# Designing a minibinder against TcaR

The target is TcaR, an HTH-type transcriptional regulator from Planococcus.

Target sequence: MDDRIKEAVDLFQEVMFYGTEKVIKGVDNPLWKEYSPEQLQMLKLIGKEGKTTSSRLAVLQSVHKSAISSRIKKLLQKEVIRIVQEDQKDRREKFIELTDKGKEIFMKSDKAVNEYIENLLARNIEDEEIEQFLSFFRKLRHIIKMDGVE

Starting binder: RKATPPQRLVLALFESMMKKYGKRIFRALRAESGDSDEIDEADEEVDSFSAADFDDDFFDELKEIAKENGYPRALRAIKALRFFKANFQYFLTR

Predicted structure:
Amino acid sequence: MDDRIKEAVDLFQEVMFYGTEKVIKGVDNPLWKEYSPEQLQMLKLIGKEGKTTSSRLAVLQSVHKSAISSRIKKLLQKEVIRIVQEDQKDRREKFIELTDKGKEIFMKSDKAVNEYIENLLARNIEDEEIEQFLSFFRKLRHIIKMDGVE
Amino acid sequence: RKATPPQRLVLALFESMMKKYGKRIFRALRAESGDSDEIDEADEEVDSFSAADFDDDFFDELKEIAKENGYPRALRAIKALRFFKANFQYFLTR
Repeated sequence: MDDRIKEAVDLFQEVMFYGTEKVIKGVDNPLWKEYSPEQLQMLKLIGKEGKTTSSRLAVLQSVHKSAISSRIKKLLQKEVIRIVQEDQKDRREKFIELTDKGKEIFMKSDKAVNEYIENLLARNIEDEEIEQFLSFFRKLRHIIKMDGVE
Repeated sequence: RKATPPQRLVLALFESMMKKYGKRIFRALRAESGDSDEIDEADEEVDSFSAADFDDDFFDELKEIAKENGYPRALRAIKALRFFKANFQYFLTR
């Protein structure tokens, strides 16, 4: 194994590990007192899918159905998602979608984190380095998606 | 079929980081509670876990313990692991 590749993997783990802690410490987001990370992630997944089901969400979050049901119940109580019942050919289907409040809450949470990261990068990373980072990560994303359809 | 080689690498990184962060939580709990001689036991406990063992109930239980006892380092470590897990799983589904 190339020693440079081993170093890159180790550095990636360190940056992700301590970077997450730095963001948590550096971002004062009042939404985090009201919503768990798992709840905010569920809003993001629902927004990406547009309209989805509890079974689909359980797969996407890699959790048991009971954990998904509890998470959905709490988000319903907060009025950030809603259930839409639609009759299908063979059976009645319950779908889950974001409310306008749900879209707003997720976007506010994501915005605070992104603004913190942008300021950190702008102060410490030159524009050329940002472009190299984008090029590299776009390539990685392509490799992962091309091989991940199976 | 099986995960591809790039997928296996990403899953291995995820598992490794869940364990590293999990160790940080238990180390912080032991340090803040004054039980500082048990770091090896905390690491061994986490090494027996998979990423799936860090579920909502697990995090909520640890958070309440740290909150009731006033353990700010443990609270921060728990929060960081919850955010890492949630965002990493989202990244995997994109």

All structures and outcomes below were computed, and none was measured at the bench.

1. The P5K mutation replaced a proline in the binder's first helix that had no lasting contact with the target. Predicted binding was essentially unchanged, and the starting design remained the current lead. Lys5 found no partner either, which probably explains why the added charge mattered so little.

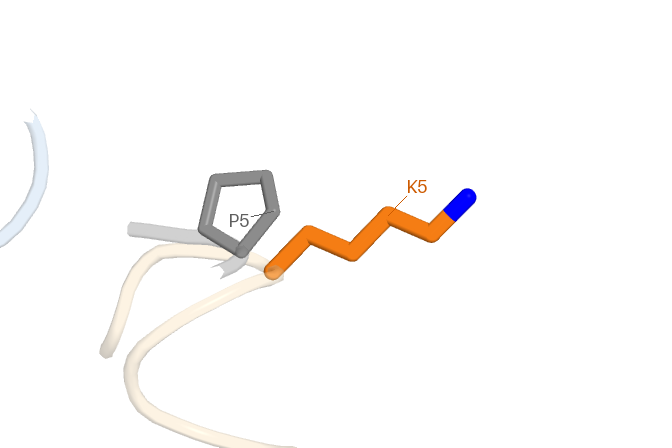
P5K, with no target residue near enough to draw; close-ups show old side chains in gray, new ones in orange and target residues in blue. Throughout, dashed lines are the polar contacts of just the one model drawn; the discussion ignores those that don't recur across predictions.

2. K20L/F84P changed Lys20, which grazed the target's Gln13, and Phe84, which lay against its Met16. The mutant was a poorer predicted binder and was dropped. It could not be placed reliably on the target. Proline lacks the backbone NH that a helix needs, so it may have disrupted helix 4, although K20L could also have contributed.

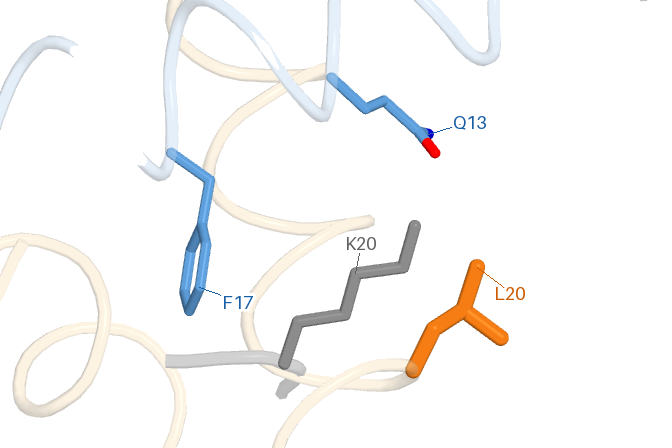
K20L overlaid on the earlier design's pose, with target Gln13 and Phe17.

3. R76Q/K79L removed two positive charges from helix 4, where Arg76 rested against the target's Glu21 and Lys79 against its Ile24 and Trp32. This was a far better predicted binder and became the current lead. Gln76 now met the target's Lys25, while Leu79 kept both old partners and added Pro37. Elsewhere, binder Asp60 formed a salt bridge with target Lys74. Leucine plausibly suits that greasy patch better than lysine, and glutamine avoids a positive charge beside Lys25, but the credit cannot be divided between them.

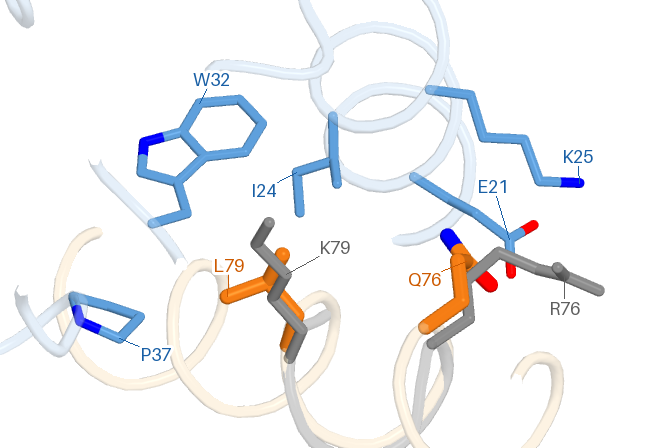
R76Q/K79L beside target Glu21, Ile24, Lys25, Trp32 and Pro37.

4. T93S took a methyl group off Thr93, which touched the target's Leu60 and hydrogen bonded to its backbone. The result was a better predicted binder, which took over as the lead. Ser93 preserved both interactions, and binder Gln89 gained hydrogen bonds with target Ser62. The smaller side chain may have let the end of helix 4 settle more snugly while keeping the useful hydroxyl.

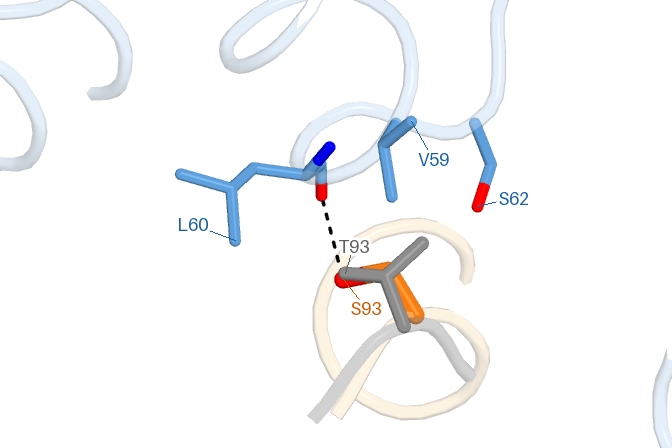
T93S with target Val59, Leu60 and Ser62.

5. Pro6, near the start of helix 1, only brushed the target's Ile143 before the P6S mutation. The mutant was predicted to bind about as well as the current lead and was not kept. Ser6 hydrogen bonded to target Asp147 through both backbone and side chain. Such bonds at the edge of an interface may do little more than replace bonds to water.

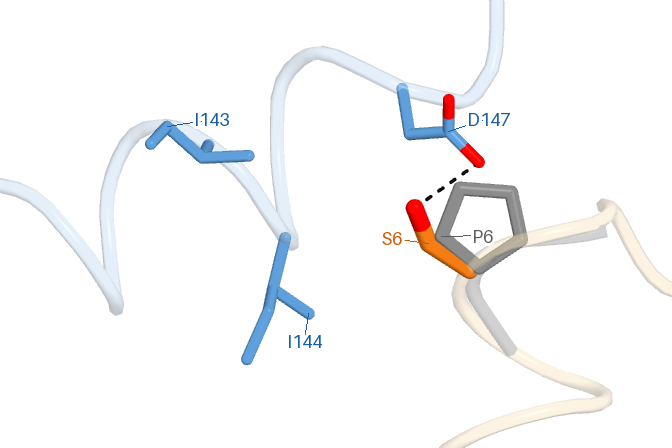
P6S near target Ile143, Ile144 and Asp147.

6. D56N/K63D/L92V altered three binder residues. Asp56 formed a salt bridge with the target's Arg71 while sitting close to the like-charged Glu38. Lys63 lightly touched the target's Trp32 and Lys33, and Leu92 its Ser62. The combination was a far poorer predicted binder and was discarded, with no dependable binding mode to inspect. Losing the Arg71 salt bridge may have outweighed any relief near Glu38, though the other two mutations could share the blame.

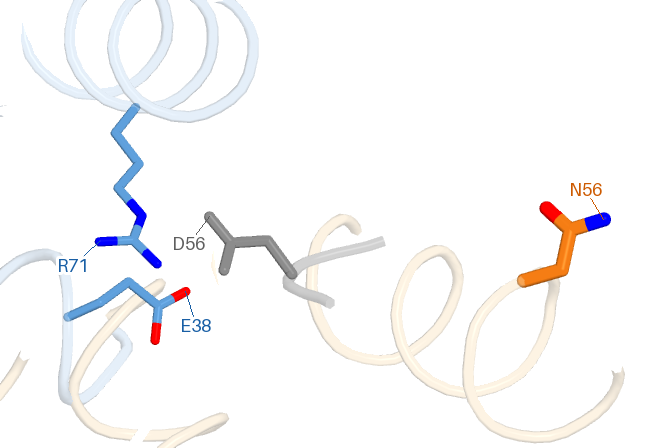
D56N superimposed on the earlier design's pose, with target Glu38 and Arg71.

7. L13F put an aromatic ring in place of Leu13, which nestled against the target's Phe12 and Gln13. It came out as a comparable predicted binder, so the lead stood. Phe13 had the same partners, while binder Phe84 lost touch with target Phe17. The site seems to accept either hydrophobic side chain without rewarding extra bulk.

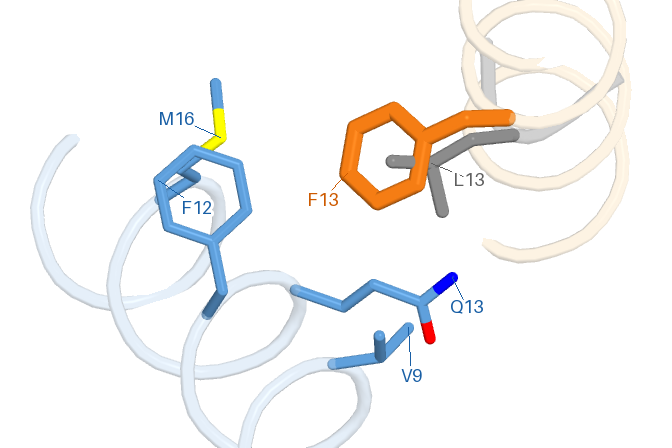
L13F among target Val9, Phe12, Gln13 and Met16.

8. D56S/R94L replaced Asp56, the partner of target Arg71, and the terminal Arg94, which lay near the like-charged target Arg141 and made a backbone hydrogen bond to Lys145. A far poorer predicted binder resulted and was set aside. Its position on the target was uncertain. Both mutants that lost Asp56 fared badly, which suggests that its charge matters, but neither changed it alone.

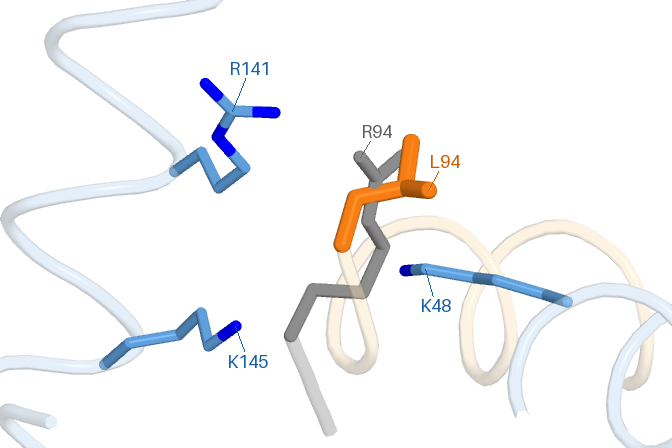
R94L with target Lys48, Arg141 and Lys145.

9. In R24K/L81S, both original residues leaned on the target's Phe17, and Arg24 also made a hydrogen bond to its Tyr18 and a salt bridge with its Glu21. This mutant was a much poorer predicted binder and went no further. No trustworthy complex emerged. Lysine keeps the charge but lacks arginine's flat, multiply hydrogen-bonding tip, and serine is polar and less suited to a helix than leucine. Either could have hurt.

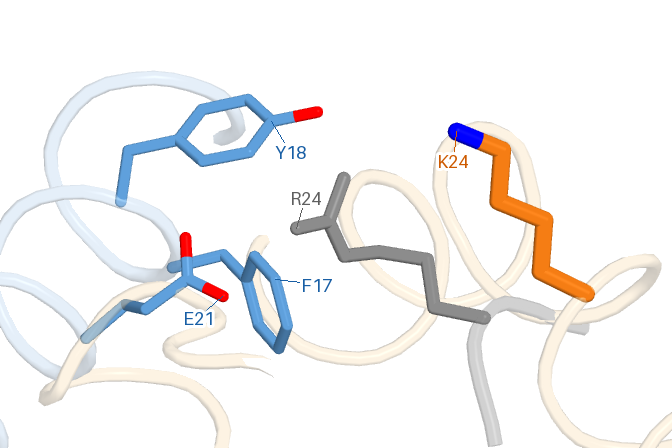
R24K laid over the earlier design's pose, with target Phe17, Tyr18 and Glu21.

10. N87T changed Asn87, a helix 4 residue in only faint contact with the target's Gln41. It proved a far poorer predicted binder, and Asn87 stayed. Thr87 touched Gln41 just as faintly, so the contacts do not explain the drop. One possibility is that threonine's branching next to the backbone fits this stretch of helix badly.

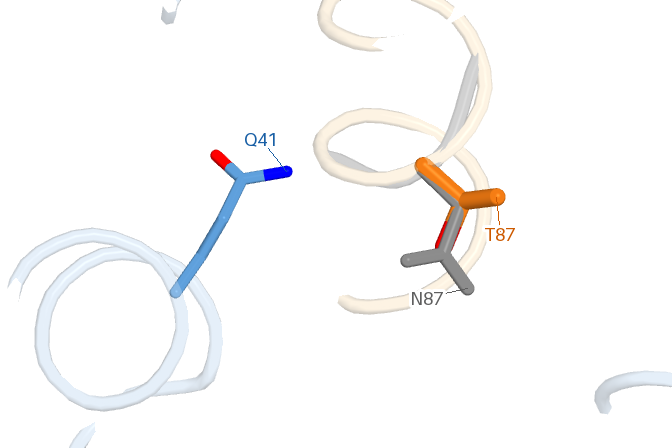
N87T beside target Gln41.

11. L81Y swapped Leu81, which sat against the target's Phe17, for tyrosine. The mutant was rejected as a much poorer predicted binder. Tyr81 hardly engaged Phe17, and farther along the helix, binder Gln89 lost part of its hold on target Ser62. The bulky ring may have found too little room and shifted helix 4.

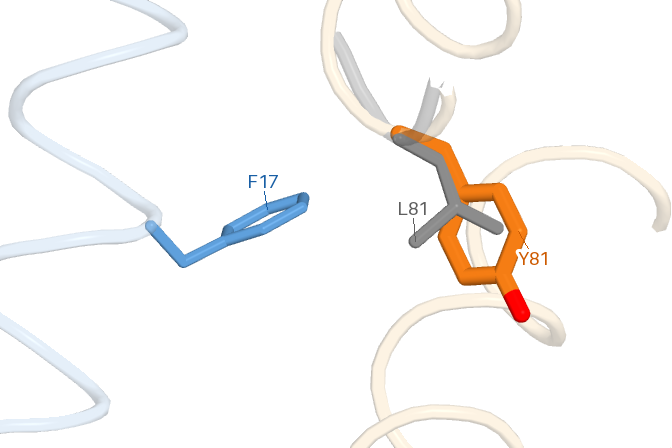
L81Y beside target Phe17.

12. Q76E put a negative charge at position 76, where glutamine touched the target's Lys25. This too was a far poorer predicted binder, and glutamine was retained. Glu76 still touched Lys25 but made no salt bridge with it, and contacts shifted elsewhere, including a lost hydrogen bond between binder Gln89 and target Ser62. The carboxylate may have been repelled by the target's nearby Glu21.

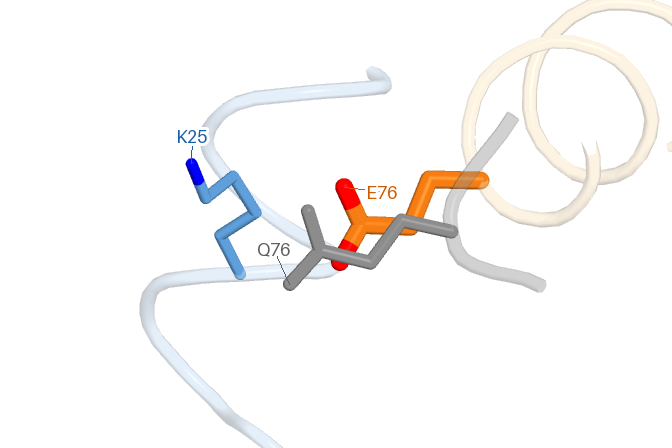
Q76E beside target Lys25.

13. P5K/Y21F/L81A changed Pro5, which had no regular target partner, Tyr21, which contacted the target's Phe17 and Tyr18, and Leu81, also against Phe17. The mutant was a better predicted binder, and all three mutations entered the current lead. Phe21 lay against target Phe17 and Thr20, while Lys5 and Ala81 made no persistent target contacts. Binder Ser16 gained a hydrogen bond to target Gln13, and binder Met17 reached target Met16. P5K had been neutral alone, so the likelier causes are the more hydrophobic ring at 21, the small, helix-friendly alanine at 81, or both.

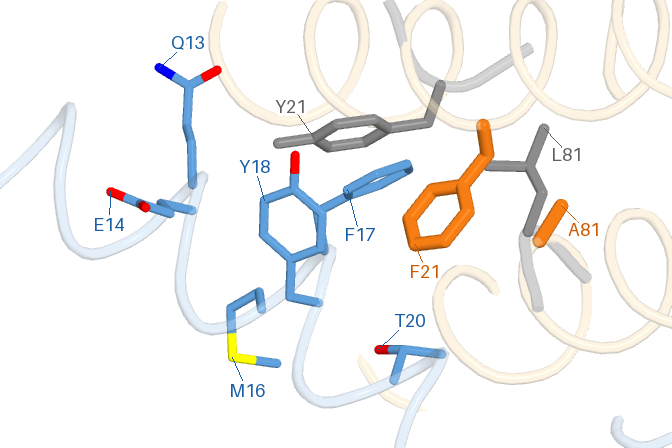
Y21F and L81A with target Gln13, Glu14, Met16, Phe17, Tyr18 and Thr20.

14. P6S was tried on the new lead, in which Pro6 rested more firmly on the target's Ile143. Predicted binding was again about level, and proline stayed. Ser6 made the same hydrogen bonds to target Asp147 as before, apparently an even trade for proline's nonpolar contact.

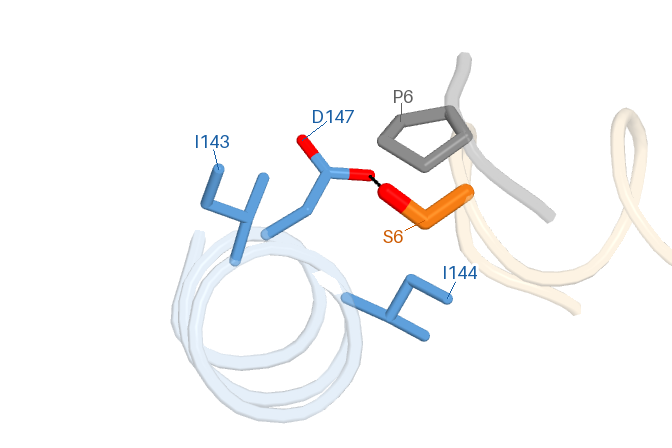
P6S in the updated lead, near target Ile143, Ile144 and Asp147.

15. S93D replaced the serine that touched the target's Leu60 and hydrogen bonded to its backbone. It gave a poorer predicted binder and was not adopted. Asp93 bonded to target Ser62 and Lys145 instead, and binder Gln89 lost its hydrogen bonds with Ser62. Unlike serine or threonine, a charged aspartate side chain cannot donate a hydrogen bond to a backbone carbonyl, which may explain the rearrangement.

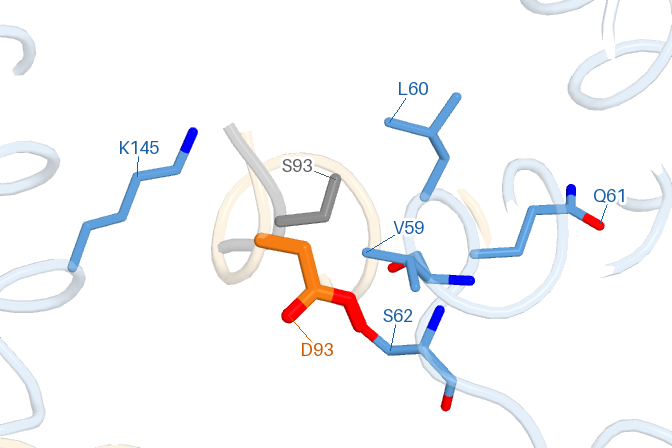
S93D with target Val59, Leu60, Gln61, Ser62 and Lys145.

16. F83L shrank Phe83, whose ring sat among the target's Thr20, Val23, Ile24, Pro37 and Val113. The mutant was a poorer predicted binder, leaving the lead unchanged. Leu83 kept Thr20, Ile24 and Pro37 but no longer reached either valine, so it probably left part of the pocket empty.

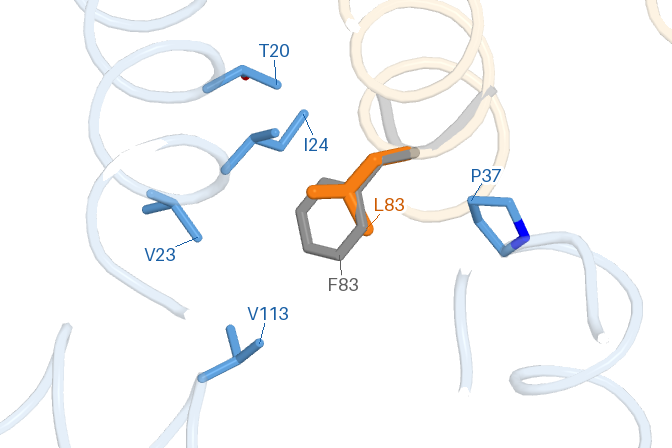
F83L among target Thr20, Val23, Ile24, Pro37 and Val113.

The best design overall was mutant 13, carrying P5K/Y21F/R76Q/K79L/L81A/T93S. It was a far better predicted binder than the starting design, and its interface was modelled with confidence.

Final binder: RKATKPQRLVLALFESMMKKFGKRIFRALRAESGDSDEIDEADEEVDSFSAADFDDDFFDELKEIAKENGYPRALQAILAARFFKANFQYFLSR

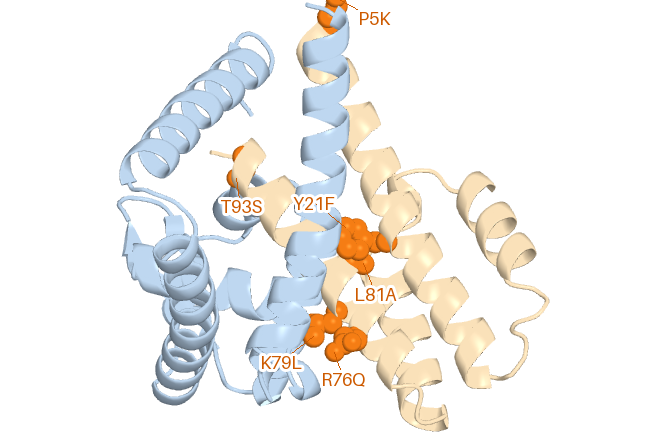
The whole final complex, with the target in pale blue, the binder in pale orange and side chains that differ from the start as orange spheres.

Against TcaR, the predictions favor a hydrophobic interface built from binder helices 1 and 4. Position 83 prefers a ring large enough to reach the target's Val23 and Val113, and the best design sets Leu79 beside it, against target Ile24, Trp32 and Pro37. On helix 1, leucine or phenylalanine at 13, Met17 and Phe21 cover the target's surface from Phe12 to Thr20.

Around this core, the predictions favor neutral glutamine over glutamate at 76, asparagine over threonine at 87, and a small hydroxyl at 93 for the backbone of target Leu60. The salt bridges from binder Asp56 to target Arg71 and from binder Arg24 to target Glu21 look worth keeping, though neither was tested alone. Positions 5 and 6 appear forgiving. The changes to avoid are tyrosine at 81, a negative charge at 76 or 93, a smaller side chain at 83 and, probably, proline within helix 4.